Designing a nanobody against the flagellar chaperone FliS

The target is the flagellar secretion chaperone FliS from Parasphingorhabdus: MPALSYTNKASLYQNVGRESHVAGASPHQLIDILFDELMLKLDQVIRFYNAGELGRALESRAKALSILSGLQVSLDHDNGGELAAALMEIYSEAARRINQSPSEKLPEQIESAQVIIGEIASAWKAIG

The starting binder is a nanobody, numbered sequentially rather than by an antibody scheme: DVQLVESGGGSVQAGGSLRLSCAASGRTSSVVVMAWFRQAPGKEREFVVAILRRTGYASYADSVKGRFTISVDNAKDTVYLQMNSLKPEDTAVYYCAALAIRRGSGGFKSYWGLGTQVTVSS

Modelled complex:
């Protein structure tokens, strides 16, 4: 499975950064990598929060918001149409859900954002 | 290629209701967002509402919030816009739009219907 080969290399990539993994990737593959990383960071927010590690949860949240901001920037450049604004609003709502003040409902807040982002990420991967 | 056909437009008195439909056909599996826009005479086309077709999450323009409701029937590749409490300022041509993922690019492509006229008289 080629995907498993990339997954194993992605694990090694932690030490070097992800630049070697993205070399030669198509624009579609780069966006797919960003969606995968975003979903991973959101899972980490929930896992760290449930483990009582709020500091790490908030760090993962910050990384997730940074990735989402990058997706929004990419959208503005490529789409160019009135309909791109609709997708921008959808991404902005996901960001709002992620960036709410921490509380005992943080996992639910993150999960509700994953529903929105996951739909787009899944559609992206299926086309690719 | 995706084709969009709107229906359900017409004339109604203020306070009335209309339900618009937009049927999508062609390579609809690449479509992730469906939306309605409208254009009144002499004005720029404006956003009304968008929906993520699988989860049903929808985002509405402030001017229609609470009065308009979008829904999707994925078995028919059709979206609906229920318009209640209509006002004369809702008079416009309503356009269905779809945002599809481009294969191999990292971008999107927009498809538009030809529009359906909605007229609200006082």

Nothing here is measured: the structures and the effects on binding are all computed predictions.

Q: What happens when the binder's CDR3 changes from I to V at position 101?

A: The substitution is expected to hurt. I101 lies against the target's A123, W124 and I127, a nonpolar patch on a helix. Valine, one carbon shorter, keeps W124 and I127 but no longer reaches A123. That lost contact may be the cost in this setting, though it does not establish that the position needs bulk. The starting design remains the running best.

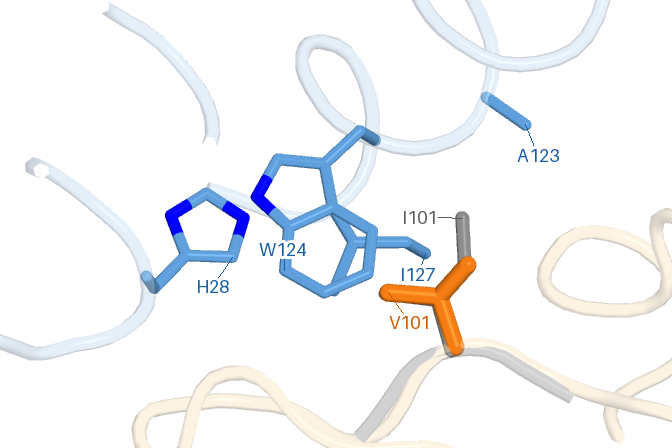
I to V at binder position 101 beside target H28, A123, W124 and I127, with the old side chain gray, the new one orange and target residues blue. Throughout, dashed lines are the polar contacts of just the one model drawn; a bond that most other predictions lack is treated as absent in the text.

Q: How does a variant fare with S to D at position 30 in CDR1 and L to I at position 52 in CDR2?

A: The pair is predicted to destabilize the complex severely. In the running best, binder S30 touches target I127, and binder L52 nestles among target I90, I116, E119 and I120. The variant cannot be placed reliably, so its contacts are unknown. A charge beside I127 could be unwelcome, or isoleucine's branch near the backbone could fit poorly where leucine sat. Neither substitution can be singled out, and neither is kept.

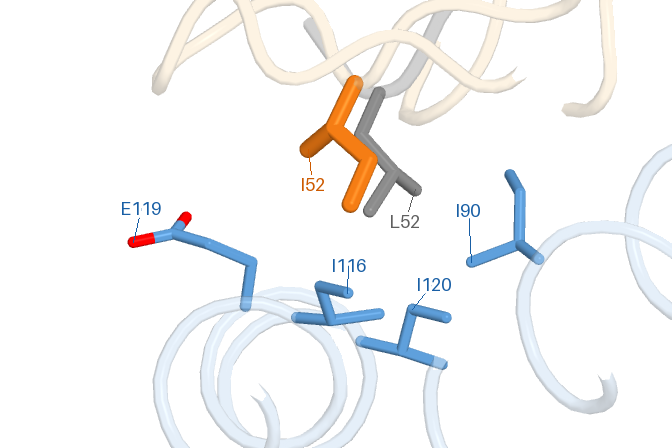
L to I at binder position 52, with target I90, I116, E119 and I120.

Q: What about R to L at position 54, also in CDR2?

A: The modelled interaction gets weaker. Binder R54 rests against target E119 and makes a backbone hydrogen bond to it, but leucine does the same, so the contacts do not explain the result. Arginine stays.

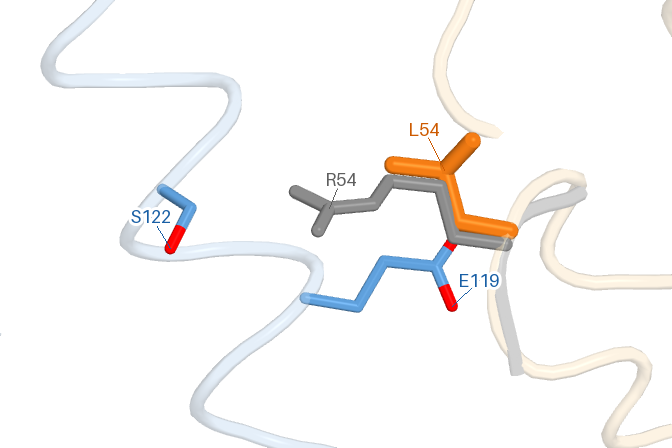
R to L at binder position 54, with target E119 and S122.

Q: Suppose CDR3 gains a hydroxyl group, through F to Y at position 108?

A: This is predicted to be helpful. The binder's phenylalanine ring sits against target L75, L87 and W124. Tyrosine preserves that packing and adds a hydrogen bond to W124. The site seems to suit an aromatic ring with a polar tip, and the variant becomes the running best.

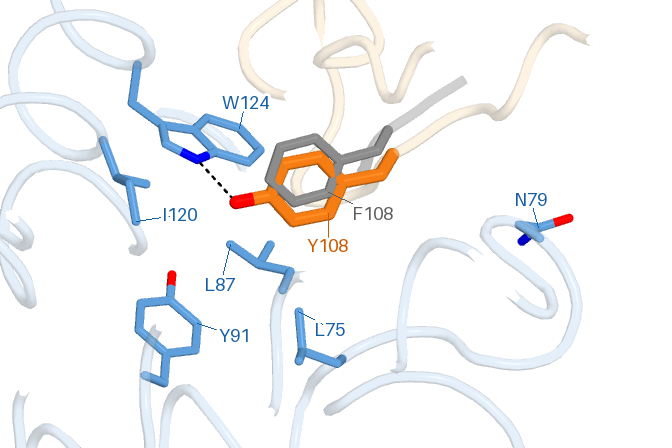
F to Y at binder position 108, with target L75, N79, L87, Y91, I120 and W124.

Q: What follows from L to N at position 52 together with Y to M at position 57?

A: The modelled interaction gets far weaker, and no trustworthy arrangement of the complex emerges. Beforehand, binder L52 and Y57 both cover target I90 and I116, with Y57 also reaching E93. Asparagine would bring a polar amide into a largely greasy site, while methionine would replace a broad ring with a flexible chain. Either could be responsible, and both are discarded.

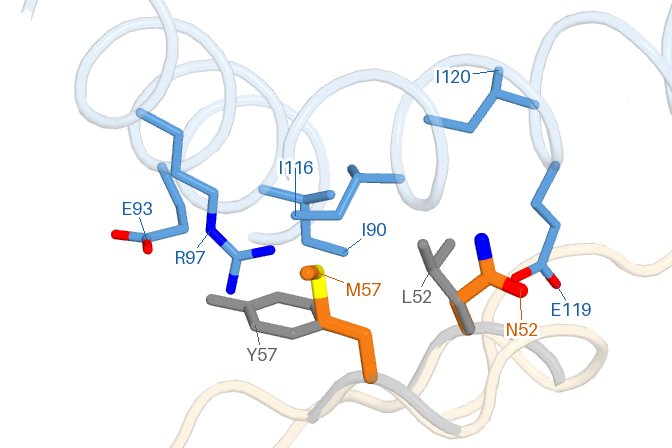
Y to M at binder position 57 and L to N at position 52, laid onto the earlier design's pose, with target I90, E93, R97, I116, E119 and I120.

Q: Does it matter if CDR2 has T to S at position 55?

A: The substitution is predicted to be harmless, with no clear gain. Binder T55 hydrogen bonds to target E119 through both backbone and side chain, and leans against V115 and E119. Serine gives up the packing but keeps the hydrogen bonding, which suggests that the hydroxyl matters more than the methyl group. The running best retains threonine.

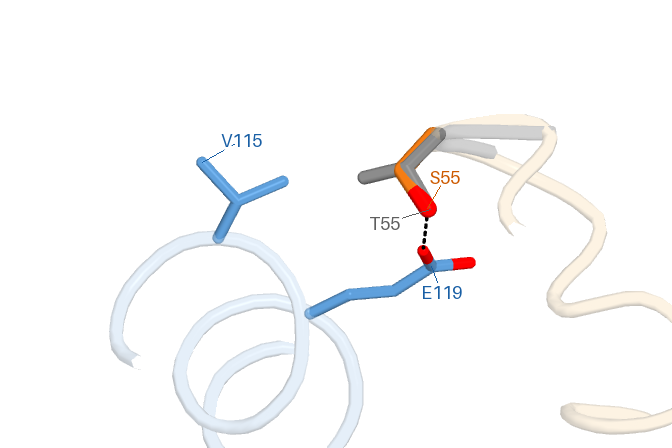
T to S at binder position 55, with target V115 and E119.

Q: What do I to A at position 101 and S to E at position 110 do together in CDR3?

A: They are predicted to stabilize the complex. Binder A101 touches only W124 of the target patch that isoleucine covered. Binder S110 lay against target L83, whereas glutamate also reaches G81 and hydrogen bonds to the backbone of E82 and L83. Backbone amides at the start of a helix are good partners for a carboxylate, which may offset the like charge of nearby target E82.

Elsewhere, binder S59 gains a hydrogen bond to target E89 and binder G104 gains hydrogen bonding to target H28, while binder V32 loses target A123. This variant cannot divide the credit between its substitutions, and both enter the running best.

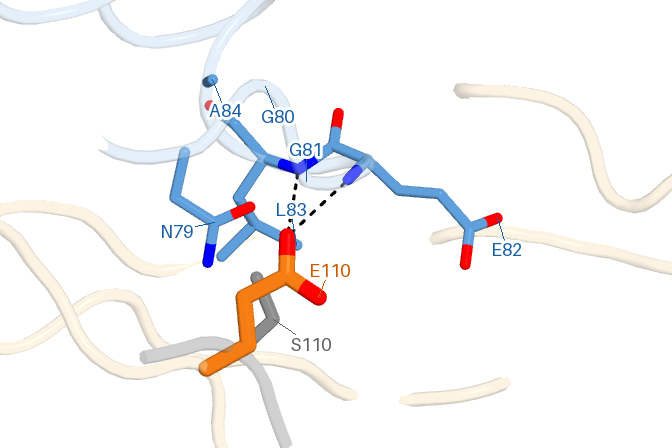
S to E at binder position 110, with target N79, G80, G81, E82, L83 and A84.

Q: How about a pair of tyrosines, T to Y at position 55 and R to Y at position 102?

A: The combination is expected to hurt. Binder Y55 hydrogen bonds to target R97 and lies against V115 and I116, but of threonine's bonds to E119 only the backbone one survives. Binder position 102 merely grazes the target either way. Binder V33 also loses target I90, and binder G104 lets go of target H28. Losing the side-chain bond to E119 is a plausible cause, since serine kept it and was tolerated, but the paired substitutions leave this unproven. Neither is carried forward.

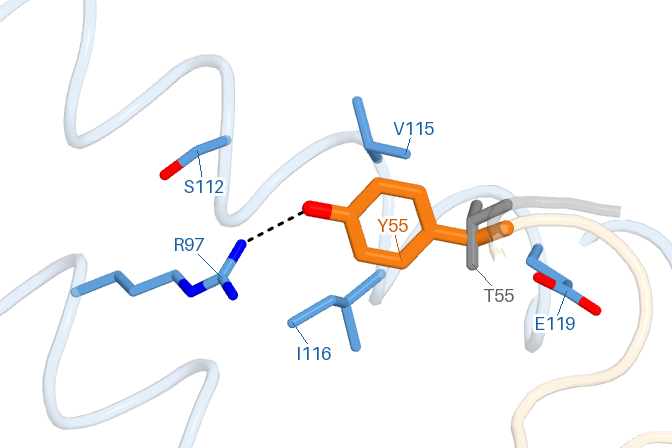
T to Y at binder position 55, with target R97, S112, V115, I116 and E119.

Q: What if CDR1 takes V to D at position 33?

A: This is predicted to be very harmful. Aspartate touches target I90 just as valine does, but it puts a charge against a hydrocarbon surface, where shedding water is probably costly. Other contacts slip too: binder Y57 leaves target I116, binder W112 leaves target L83, and binder G104 loses its bond to the backbone of target H28. Valine stays in the running best.

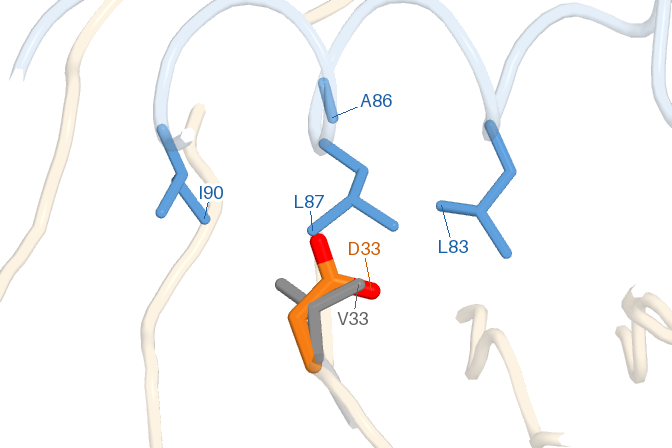
V to D at binder position 33, with target L83, A86, L87 and I90.

Q: What does R to L at position 54 do in the present running best?

A: This time the modelled interaction is essentially unchanged. Both binder residues again lie against target E119 and bond to it through the backbone, which needs no particular side chain. The contacts do not show why the earlier penalty disappears, so any preference for arginine appears to depend on context. R54 is retained.

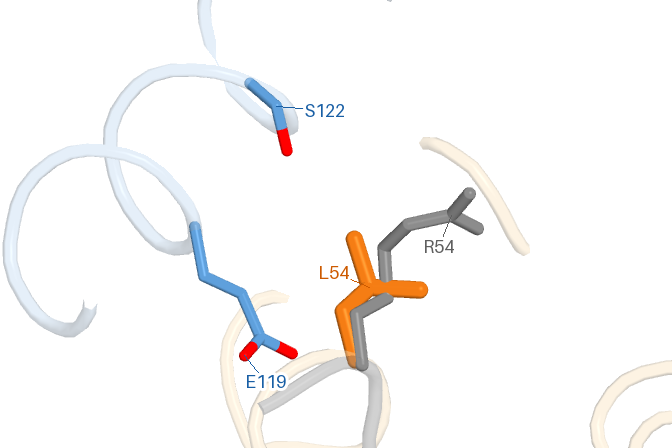
R to L at binder position 54, with target E119 and S122.

Q: And if the hydroxyl comes off again, with Y to F at position 108?

A: That is expected to hurt badly. By now binder Y108 hydrogen bonds to both Y91 and W124 of the target. Phenylalanine cannot do so, and it also loses L75 while keeping L87 and W124. The bonds from binder S59 to target E89 and from binder G104 to target H28 disappear as well. New contacts, binder V32 with target A123 and binder A101 with target I127, evidently do not compensate. Tested in both directions, the hydroxyl seems to help seat this loop, and Y108 stays.

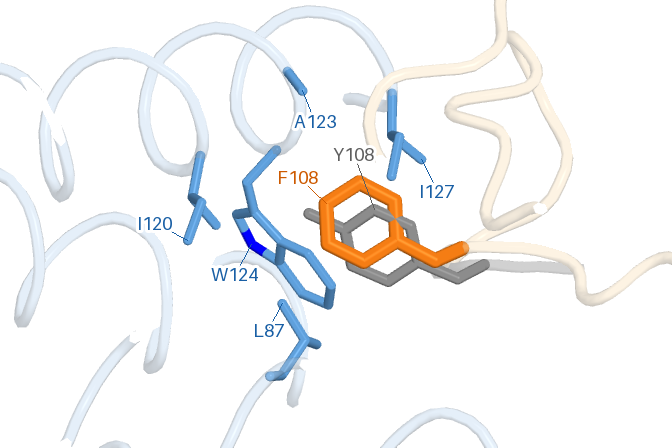
Y to F at binder position 108, with the old binder laid onto the new pose and target L87, I120, A123, W124 and I127 drawn.

Q: What comes of V to F at position 33 along with S to F at position 105?

A: The modelled interaction gets stronger. Where binder V33 reached only target I90, phenylalanine spreads across L83, A86, L87 and I90. Binder position 105, in CDR3, stays peripheral, brushing target N79 instead of P27 and H28. Binder V32 gains target A123 and W124, and binder R54 hydrogen bonds to target S122, although the bonds from binder S59 and G104 are lost.

Fuller coverage of the nonpolar patch by F33 is the likelier explanation, and it agrees with aspartate's poor showing there, but no variant isolates it. Both phenylalanines join the running best.

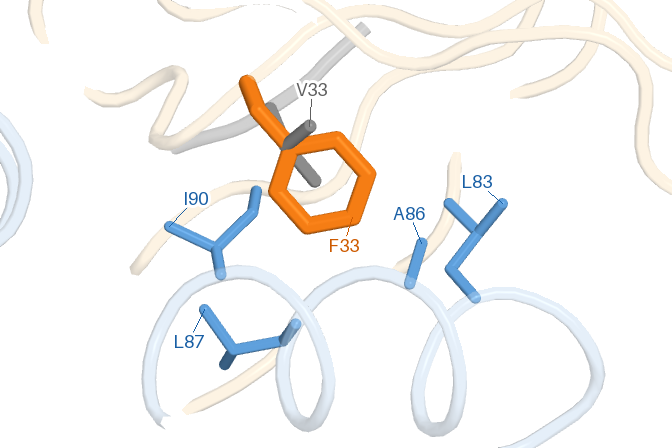
V to F at binder position 33, with target L83, A86, L87 and I90.

Q: What is the effect of restoring the original residue, with A to I at position 101?

A: It is predicted to destabilize the complex greatly. In the running best, alanine now touches target A123, W124 and I127, so isoleucine reaches nothing new. Meanwhile binder V32 loses target W124, and the hydrogen bonds from binder R54 to target S122 and from the binder's G107 backbone to W124 vanish. The larger side chain may hold the loops away from the helix. Since valine did worse than isoleucine in the starting design, the preferred size probably depends on the surrounding residues. A101 is kept.

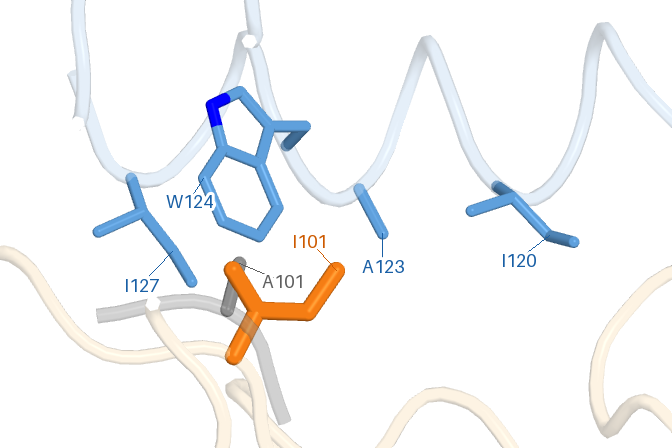
A to I at binder position 101, with target I120, A123, W124 and I127.

Q: What happens with G to D at position 106 in CDR3?

A: It is expected neither to help nor to hurt. Binder G106 makes a backbone hydrogen bond to target N79. Aspartate gives that up and only skims target P27, I31 and D78, so the bond appears dispensable. The running best keeps glycine.

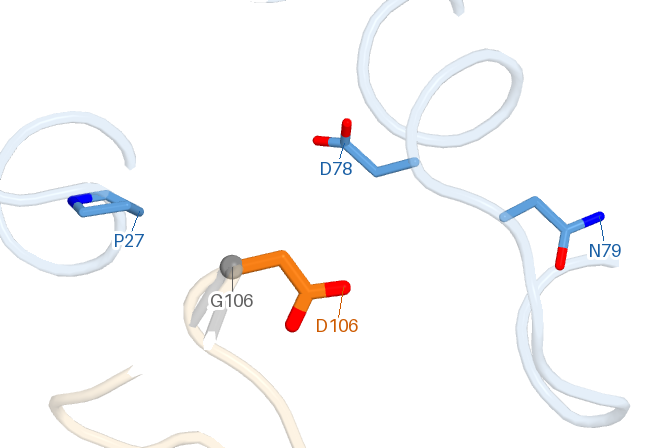
G to D at binder position 106, with target P27, D78 and N79.

Q: And S to N at position 59 in CDR2?

A: The substitution is predicted to be harmless but no more. Binder S59 now makes only glancing contact with target E89, as does asparagine. A swap between small polar residues at the rim presumably changes little, and serine stays.

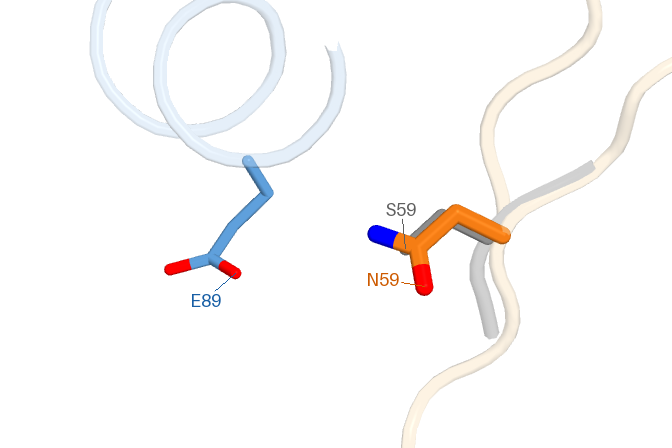
S to N at binder position 59, with target E89.

The best design overall carries V to F at position 33, I to A at position 101, S to F at position 105, F to Y at position 108 and S to E at position 110. Its modelled interaction is far stronger than that of the starting design, and its interface is predicted with confidence.

Its sequence is: DVQLVESGGGSVQAGGSLRLSCAASGRTSSVVFMAWFRQAPGKEREFVVAILRRTGYASYADSVKGRFTISVDNAKDTVYLQMNSLKPEDTAVYYCAALAARRGFGGYKEYWGLGTQVTVSS

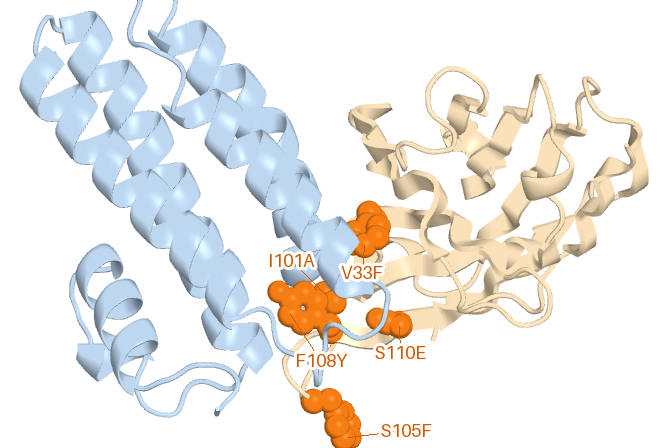
The whole final complex, with the target pale blue, the binder pale orange and the side chains that differ from the start as orange spheres.

For this target, the predictions favor a binder that covers the nonpolar faces of the helices. Binder F33 and L99 cover target L83 and L87, binder L52 and Y57 meet target I116, and binder V32 lies against target I120, A123 and W124. Position 33 appears to suit a large hydrophobic side chain, while position 101 does better with alanine than isoleucine once the other substitutions are present. Position 108 favors tyrosine over phenylalanine, although in the final model it lies against target I31, L75, N79, L87 and W124 without the earlier hydrogen bonds.

Around this core, the predictions favor polar anchors. The binder's backbone from 53 to 55 and a small hydroxyl side chain at 55 hold target E119. Binder E110 bonds to the backbone of target E82 and L83, framework R45 forms a salt bridge with target E82, and binder R103 bonds to the backbone of target I127 and G128. Binder positions 59 and 106 tolerate the substitutions tried. The predictions argue against an acidic residue at 33, against losing the hydroxyl at 108 and against restoring bulk at 101. They also advise caution at 52 and 57 and with a large ring at 55, though that evidence comes only from paired substitutions.